# Side-chain changes in a minibinder against a betaproteobacterial copper-binding protein

Target sequence: MKSLVKAVLAASLVLSSATAVYAESAPSTANADASMSSGEVKKVDKSAGKMTIKHGPLKNLGMDGMTMVFRVKDAGMLDQVKVGDKIHFVAEEPNGQLTVTQLEKQQ

Starting binder, 84 residues: SNSNLSPAERIERHNREIQRLVLPMQYILQRLRRIYPDNPRKLRLIAEVAERLADLHLRAEAEGMPPEEVIREFEGMLREFFAN

Predicted complex (target, then binder):
């Protein structure tokens, strides 16, 4: 248990230097839904400019499905969604800050 | 103490500090998923910890929690996970 705390601190140093190798910059020009991640909105915090998403895999970030908090690139994105909505989105990690950069609701 | 930061700048700095702690915690949970790839009970417990971590993250920002307290709460979550 004590080593997990030390691992968390060490991982945060490593994480700040573990920038992408070239992410495959293969934007899908044929189908935006095929290039996006999927998720369900669990919380919206407009005053903080954030949302919590229970998401599927984030292939561009090498993450498995999980529930995480994201910043939004544009505050207007938070006006488009509510708790329970299913969404497609693109997440990026500029400066270590998980950020939704594109967002659309599923029907 | 903060020097001459505006209230908004203090909040933004604190929130970056919280994210810097939480991101490795999320990667710990990612690793645990790979240790238990075909264990539905453990995978469900990991998903529950991930939801609790997301709630802790938002609460830490809203309440200005010290980083030490965030770490202690996450350690508690892991302790419960390994005990079950």
């Amino acid at each position: 248990m004590k080593s997990l705390v030390k691992a968390v601190l060490a991982a945060s140093l490593v994480l700040s230097s573990a920038t992408a190798v070239y992410a495959e910059s293969a934007p899908s020009t044929a189908n935006a839904d095929a290039s996006m991640s999927s998720g369900e909105v669990k919380k919206v915090d407009k005053s903080a400019g954030k949302m919590t998403i229970k998401h599927g895999p984030l292939k561009n970030l090498g993450m498995d499905g999980m529930t995480m908090v994201f910043r939004v690139k544009d505050a207007g994105m938070l006006d488009q969604v509510k708790v329970g909505d299913k969404i497609h989105f693109v997440a990026e990690e500029p400066n270590g800050q998980l950020t939704v950069t594109q967002l659309e609701k599923q029907q | 103490s903060n020097s001459n930061l505006s209230p908004a700048e203090r909040i933004e700095r604190h929130n970056r500090e919280i994210q810097r702690l939480v991101l490795p915690m999320q990667y710990i949970l990612q690793r645990l998923r790979r240790i238990y790839p075909d264990n539905p009970r453990k995978l469900r417990l990991i998903a529950e910890v991930a939801e609790r971590l997301a709630d802790l993250h938002l609460r830490a920002e809203a309440e200005g929690m010290p980083p030490e307290e965030v770490i202690r709460e996450f350690e508690g979550m892991l302790r419960e996970f390994f005990a079950n």

The site centered on target Met63, Asp64, Met66 and Met68, a methionine-rich patch with an acidic residue in its loop. Binder helix 1 lay across this patch, helix 2 met target strand residues including Lys50, Thr67 and Val69, and helix 3 reached the target's N-terminus.

All structures and shifts in binding were computed, and none was confirmed by measurement. Each variant was built from and compared with the working design, the best one so far. All changes were to the binder.

## L21M and R33W

With L21M and R33W, predicted binding went sharply downward. In binder helix 1, Arg33 had rested against target Asp64 and Met66 and formed a salt bridge with the aspartate. Tryptophan kept the packing but could not pair charges, while position 21 made no stable contact in either form. A bulky ring may have suited this acidic spot poorly, although the changes were not separated. Neither was kept.

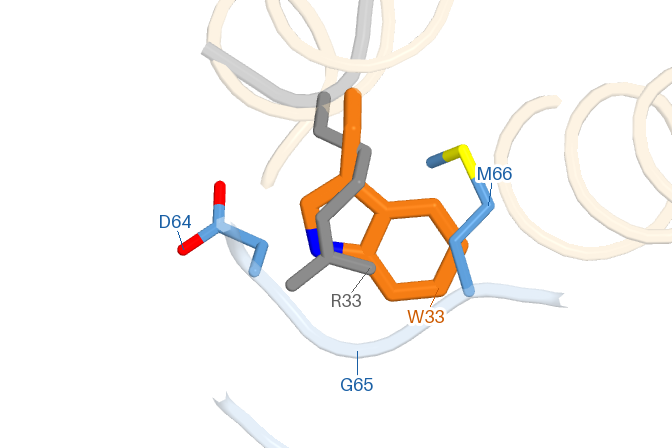
R33W beside target Asp64 and Met66, with the old side chain gray, the new one orange and target residues blue. Only one of the repeated predictions is pictured each time, with dashes for its possible hydrogen bonds; only those that persist from model to model count as bonds in the text.

## Y27W and N39D

The Y27W and N39D form was predicted to grip the target more tightly. Binder Trp27 lay against target Met63, as tyrosine had, and loop position 39 stayed out of the interface. Binder Arg34 gained a hydrogen bond to the backbone of target Gly62. A broader ring may cover methionine better, but the credit belonged to the pair. Both entered the working design.

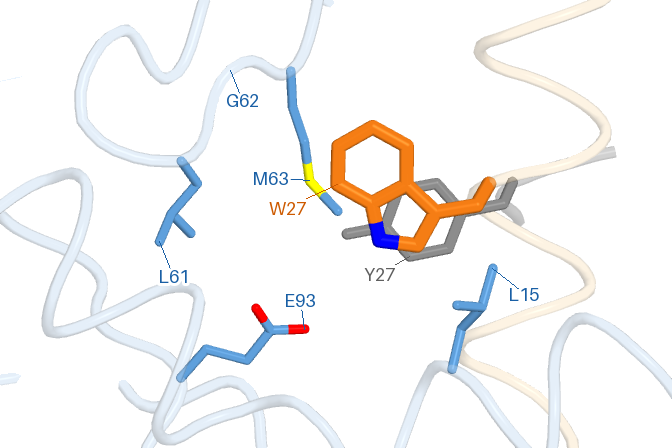
Y27W with target Leu61, Gly62 and Met63.

## E51D

Applied to this binder, E51D was predicted to be detrimental. In binder helix 2, the shorter acid traded packing against target Thr67 for a hydrogen bond to it. Elsewhere, binder Arg34 lost its salt bridge to target Asp64. The new bond apparently did not repay these losses, and Glu51 stayed.

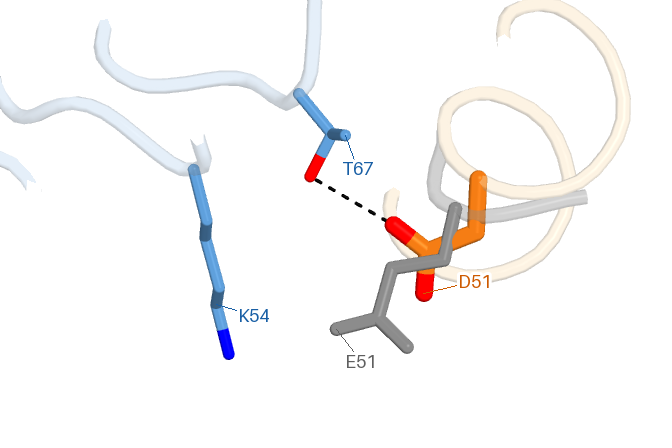
E51D with target Lys54 and Thr67.

## Q19A

The expected effect of Q19A on affinity was beneficial. Alanine in helix 1 still touched target Gln97, and neighboring binder Arg20 now met target Gly96 and hydrogen-bonded to the backbone of target Asn95. The smaller side chain may have let the helix settle against this loop, outweighing the loss of contact between binder Gln30 and Arg33 and target Met66. Q19A was carried forward.

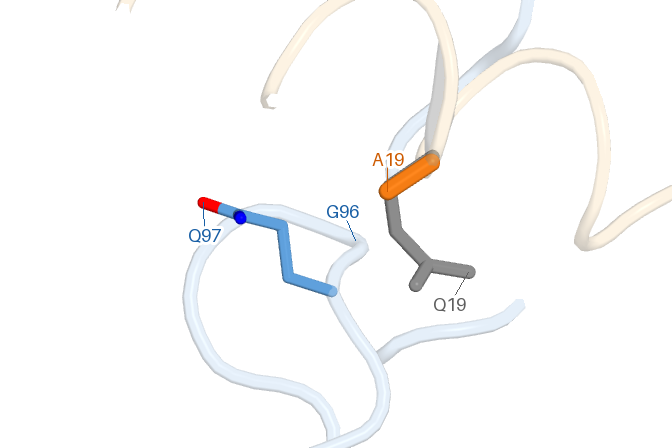
Q19A near target Gly96 and Gln97, with the old binder laid onto the new pose.

## P24I

Relative to the working design, P24I seemed to leave modelled complex formation about the same. Binder Pro24 had no lasting contact, and isoleucine only grazed target Ser12 and Ser16. Replacing proline can regularize a helix, but here the rearranged contacts, mostly around target Met66, brought no clear gain. Pro24 remained.

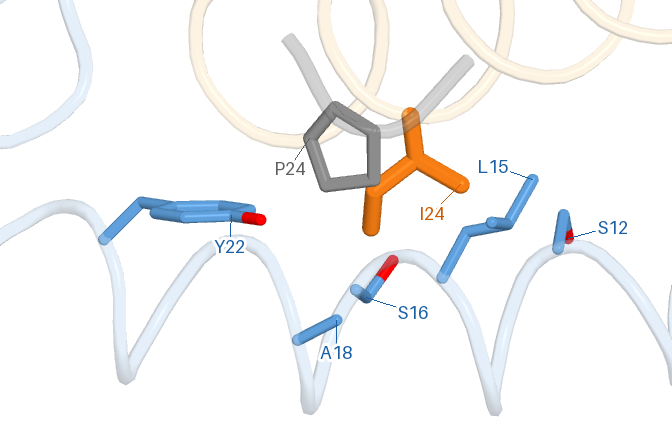
P24I with target Ser12, Leu15 and Ser16.

## A50V

With A50V, the binder was predicted to bind far more loosely. Ala50 in binder helix 2 had sat against target Met66, and the variant could not be placed reliably on the target. Valine is larger and less favorable in helices, so crowding or helix strain was plausible. The change was dropped.

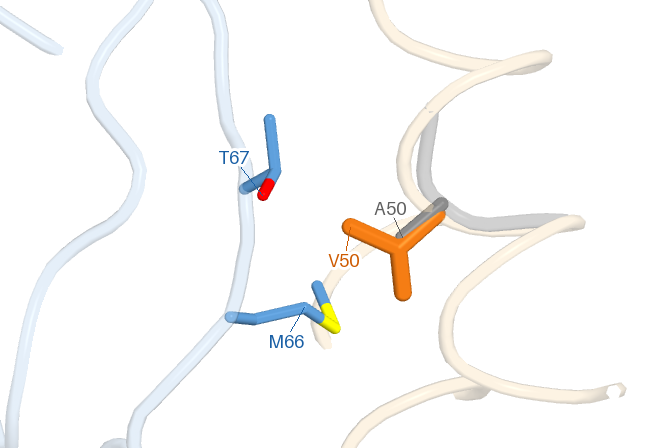
A50V near target Met66 and Thr67, with the variant laid onto the earlier design's pose.

## Q30R

For Q30R, the computed direction of binding was steeply downward. Binder Gln30 had fitted against target Met63 and Asp64, hydrogen-bonding to the latter's backbone. Arginine gave no dependable binding geometry. Despite its complementary charge, it may have been too long for that close approach. Gln30 was retained.

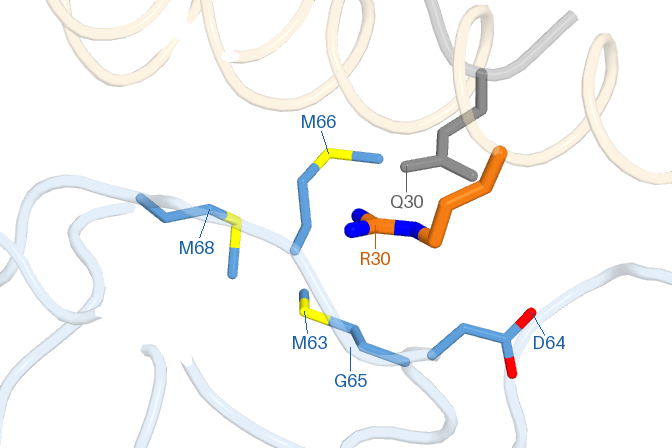
Q30R with target Met63, Asp64 and Met66.

## W27Y and R33Q

The W27Y and R33Q form was expected to grip about as tightly as the working design. Binder Tyr27 kept contact with target Met63 and added a hydrogen bond to the backbone of target Leu61. Binder Gln33 gave up the salt bridge but touched target Met66 and bonded to the backbone of target Gly65. The bridge therefore seemed replaceable when other polar contacts formed. Neither change was adopted.

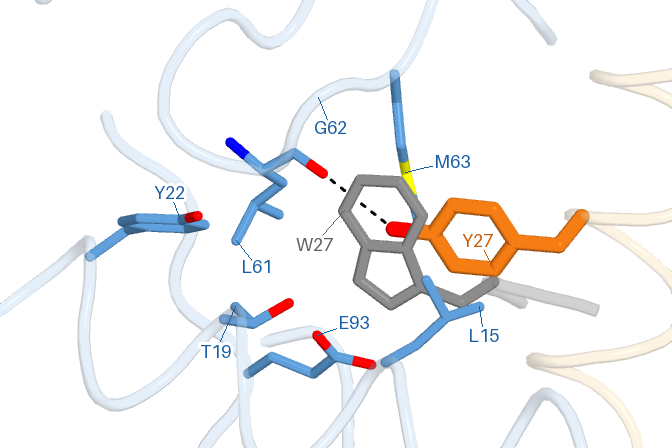
W27Y with target Leu61, Gly62 and Met63.

## P24I and F74L

Together, P24I and F74L were predicted to harm binding. Neither position held a steady contact before or after, yet the binder shifted, and its Ala19 and Arg20 lost contacts along target Asn95 to Gln97. Since P24I alone had been neutral, suspicion fell on F74L in helix 3 or on the combination, perhaps through altered internal packing. Both were discarded.

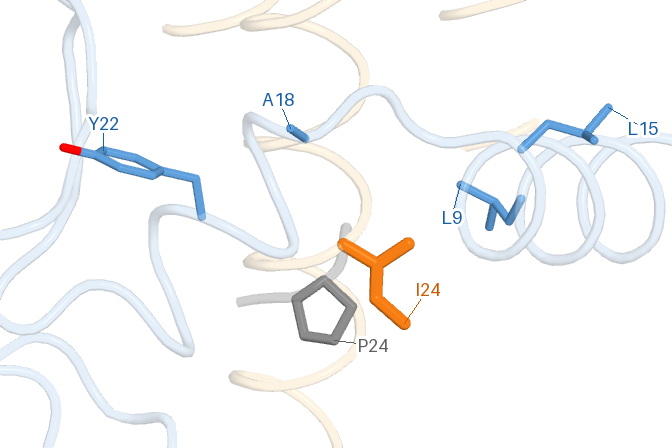
P24I with target Leu15, Ala18 and Tyr22.

## Q26Y and F82L

The predicted effect of Q26Y and F82L on affinity was favorable. Binder Gln26 had touched target Met66 and Met68. Tyrosine lay against target Met68 and Leu98 and hydrogen-bonded to the backbone of target Val69, a good match for a nonpolar ring with a polar tip. In helix 3, binder Leu82 met target Val5, whereas Phe82 had by then no stable partner. Either change could have driven the gain, and both were kept.

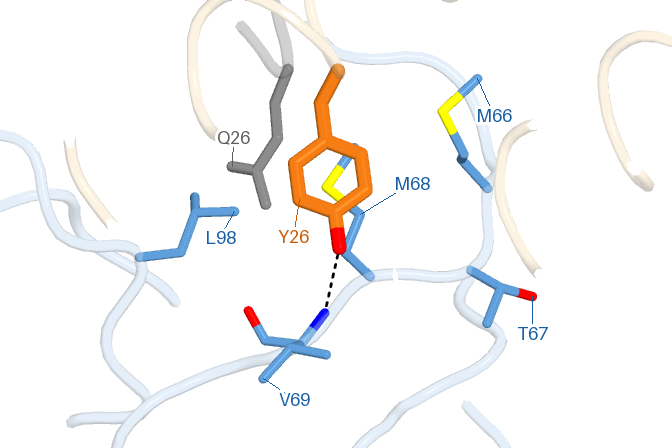
Q26Y with target Met68, Val69 and Leu98.

## L23T and R33S

Compared with the working design, L23T and R33S seemed to disfavor the modelled complex. Binder Thr23 preserved leucine's contacts with target Glu93 and Leu98, and replaced packing on target Gly96 with a backbone hydrogen bond. Binder Ser33 only brushed target Asp64, losing the salt bridge and the contact with target Met66. Both smaller side chains probably covered less of the target. Neither was retained.

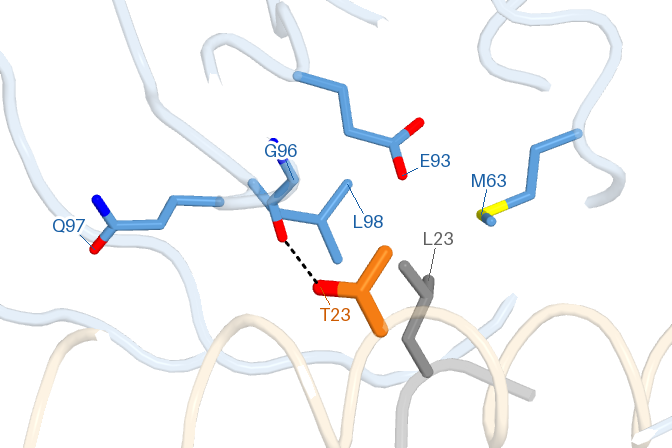
L23T with target Glu93, Gly96 and Leu98.

## Y26V and Q30N

With Y26V and Q30N, looser binding was predicted. Binder Asn30 kept glutamine's partners, including the backbone of target Asp64. Binder Val26 settled among target Met63, Met66 and Met68 but no longer reached target Leu98 or Val69. That lost reach was the likelier cause, though it was not isolated. The working design stood.

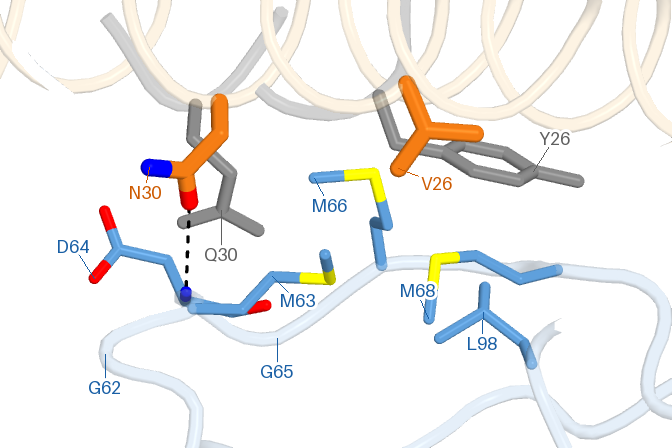
Y26V and Q30N with target Met63, Asp64, Met66, Met68 and Leu98.

## E75M

For E75M, computed binding moved in no clear direction. Glu75 in binder helix 3 had leaned on target Leu9, and methionine found no regular partner despite being more hydrophobic. That contact apparently mattered little, and the change was not taken up.

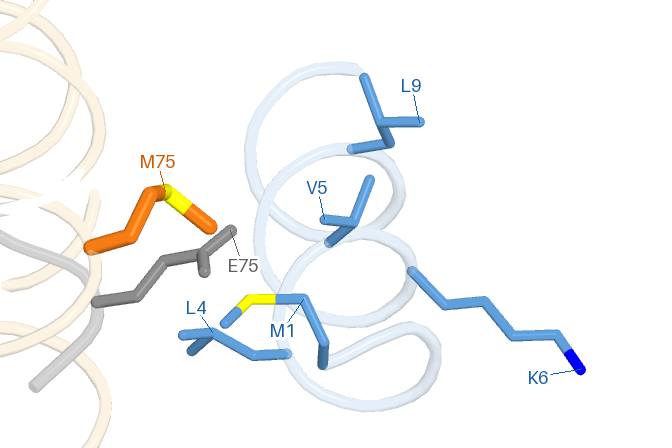
E75M with target Val5, Lys6 and Leu9.

## A19Y and R34Y

The A19Y and R34Y form was predicted to grip far less tightly. Binder Tyr19 spread over the target loop and hydrogen-bonded to its Glu93, but binder Arg20 lost its hold on target Asn95 and Gly96. Binder Tyr34 offered a hydrogen bond to target Asp64 in place of arginine's salt bridge and its bond to target Gly62. Either disruption could have outweighed the new contacts. Both changes were dropped.

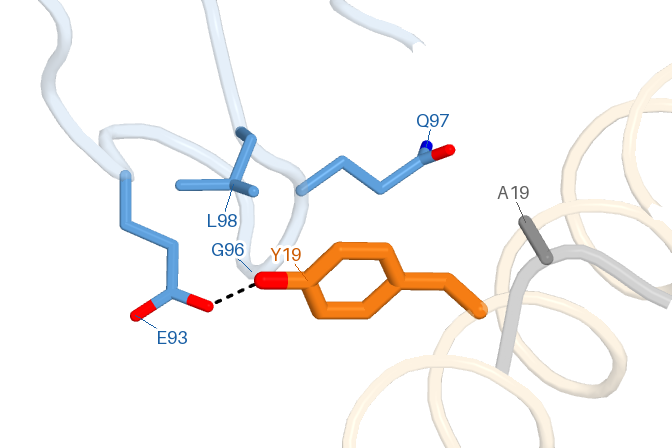
A19Y with target Glu93, Gly96, Gln97 and Leu98.

## A50Y and E75Y

Applied together, A50Y and E75Y were predicted to be strongly detrimental. Binder Tyr50 still touched target Met66, while binder Tyr75 left target Leu9 and skimmed target Ser12 and Leu13. Binder Tyr26 lost its contacts with target Val69 and Leu98. Crowding at position 50 would agree with A50V, although Tyr75 may have contributed. Neither was kept.

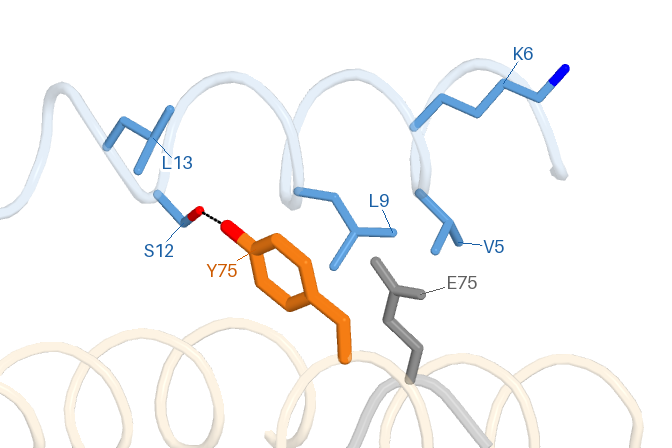
E75Y with target Leu9, Ser12 and Leu13.

## Y26K and V49I

The expected effect of Y26K and V49I on affinity was severely detrimental, and no trustworthy complex emerged. Lysine removed the ring that had met target Met68 and Leu98, and may have put a charge in nonpolar surroundings. Binder Val49 had lain outside the interface, but isoleucine could have disturbed the fold. The pair was set aside.

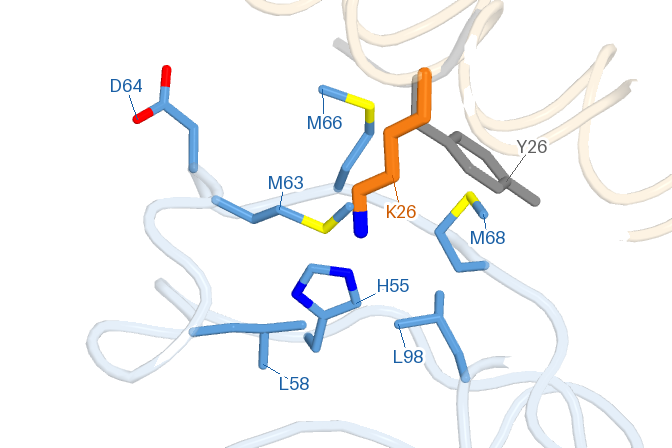
Y26K with target Met63, Met66, Met68 and Leu98.

## R34T and D55E

Relative to the working design, R34T and D55E were predicted to disfavor complex formation strongly. Binder Arg34 had paired with target Asp64 and bonded to target Gly62, and binder Asp55 had paired with target Lys43. Neither replacement held a contact, even though glutamate preserved the charge. The lost salt bridges probably explained the fall, in unknown shares. Both changes were rejected.

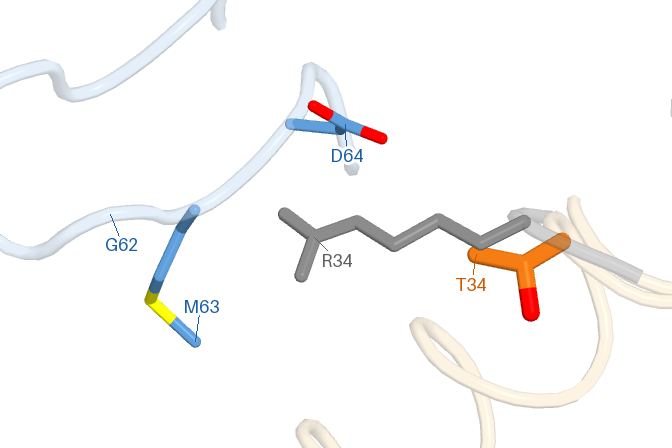
R34T with target Gly62, Met63 and Asp64.

## The resulting design: Q19A, Q26Y, Y27W, N39D and F82L

The best design, predicted to bind far better than the start, was: SNSNLSPAERIERHNREIARLVLPMYWILQRLRRIYPDDPRKLRLIAEVAERLADLHLRAEAEGMPPEEVIREFEGMLREFLAN

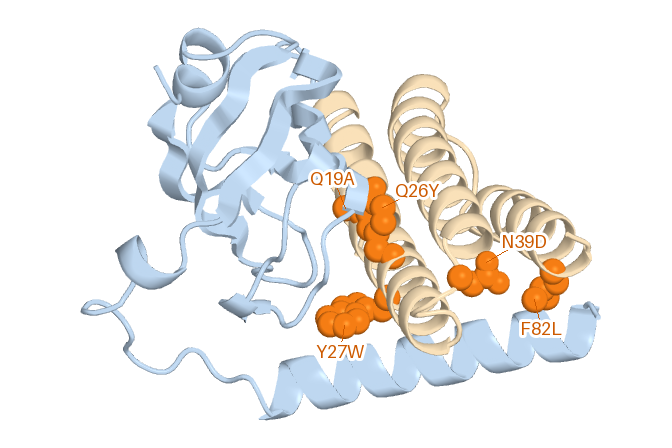
The final complex, with the target pale blue, the binder pale orange and side chains that differ from the start as orange spheres.

## What this target wanted

The predictions favored an interface carried mainly by binder helix 1, with leucine at 23, tyrosine at 26 and an aromatic ring at 27 covering target Leu98, Met68 and Met63. Binder Gln30 and Arg34 held the loop around target Asp64, and position 33 seemed to suit a long polar side chain, arginine or possibly glutamine. On helix 2, binder Glu51 met target Thr67, while binder Asp55 and Glu61 paired with target Lys43 and Lys50. Alanine was preferred at binder positions 19 and 50.

The predictions argued against bulk at those two alanines, arginine at 30, a shorter acid at 51, valine or lysine at 26, and removal of binder Arg34. The evidence was firmest at positions 19, 30, 50 and 51, where changes had been tested singly.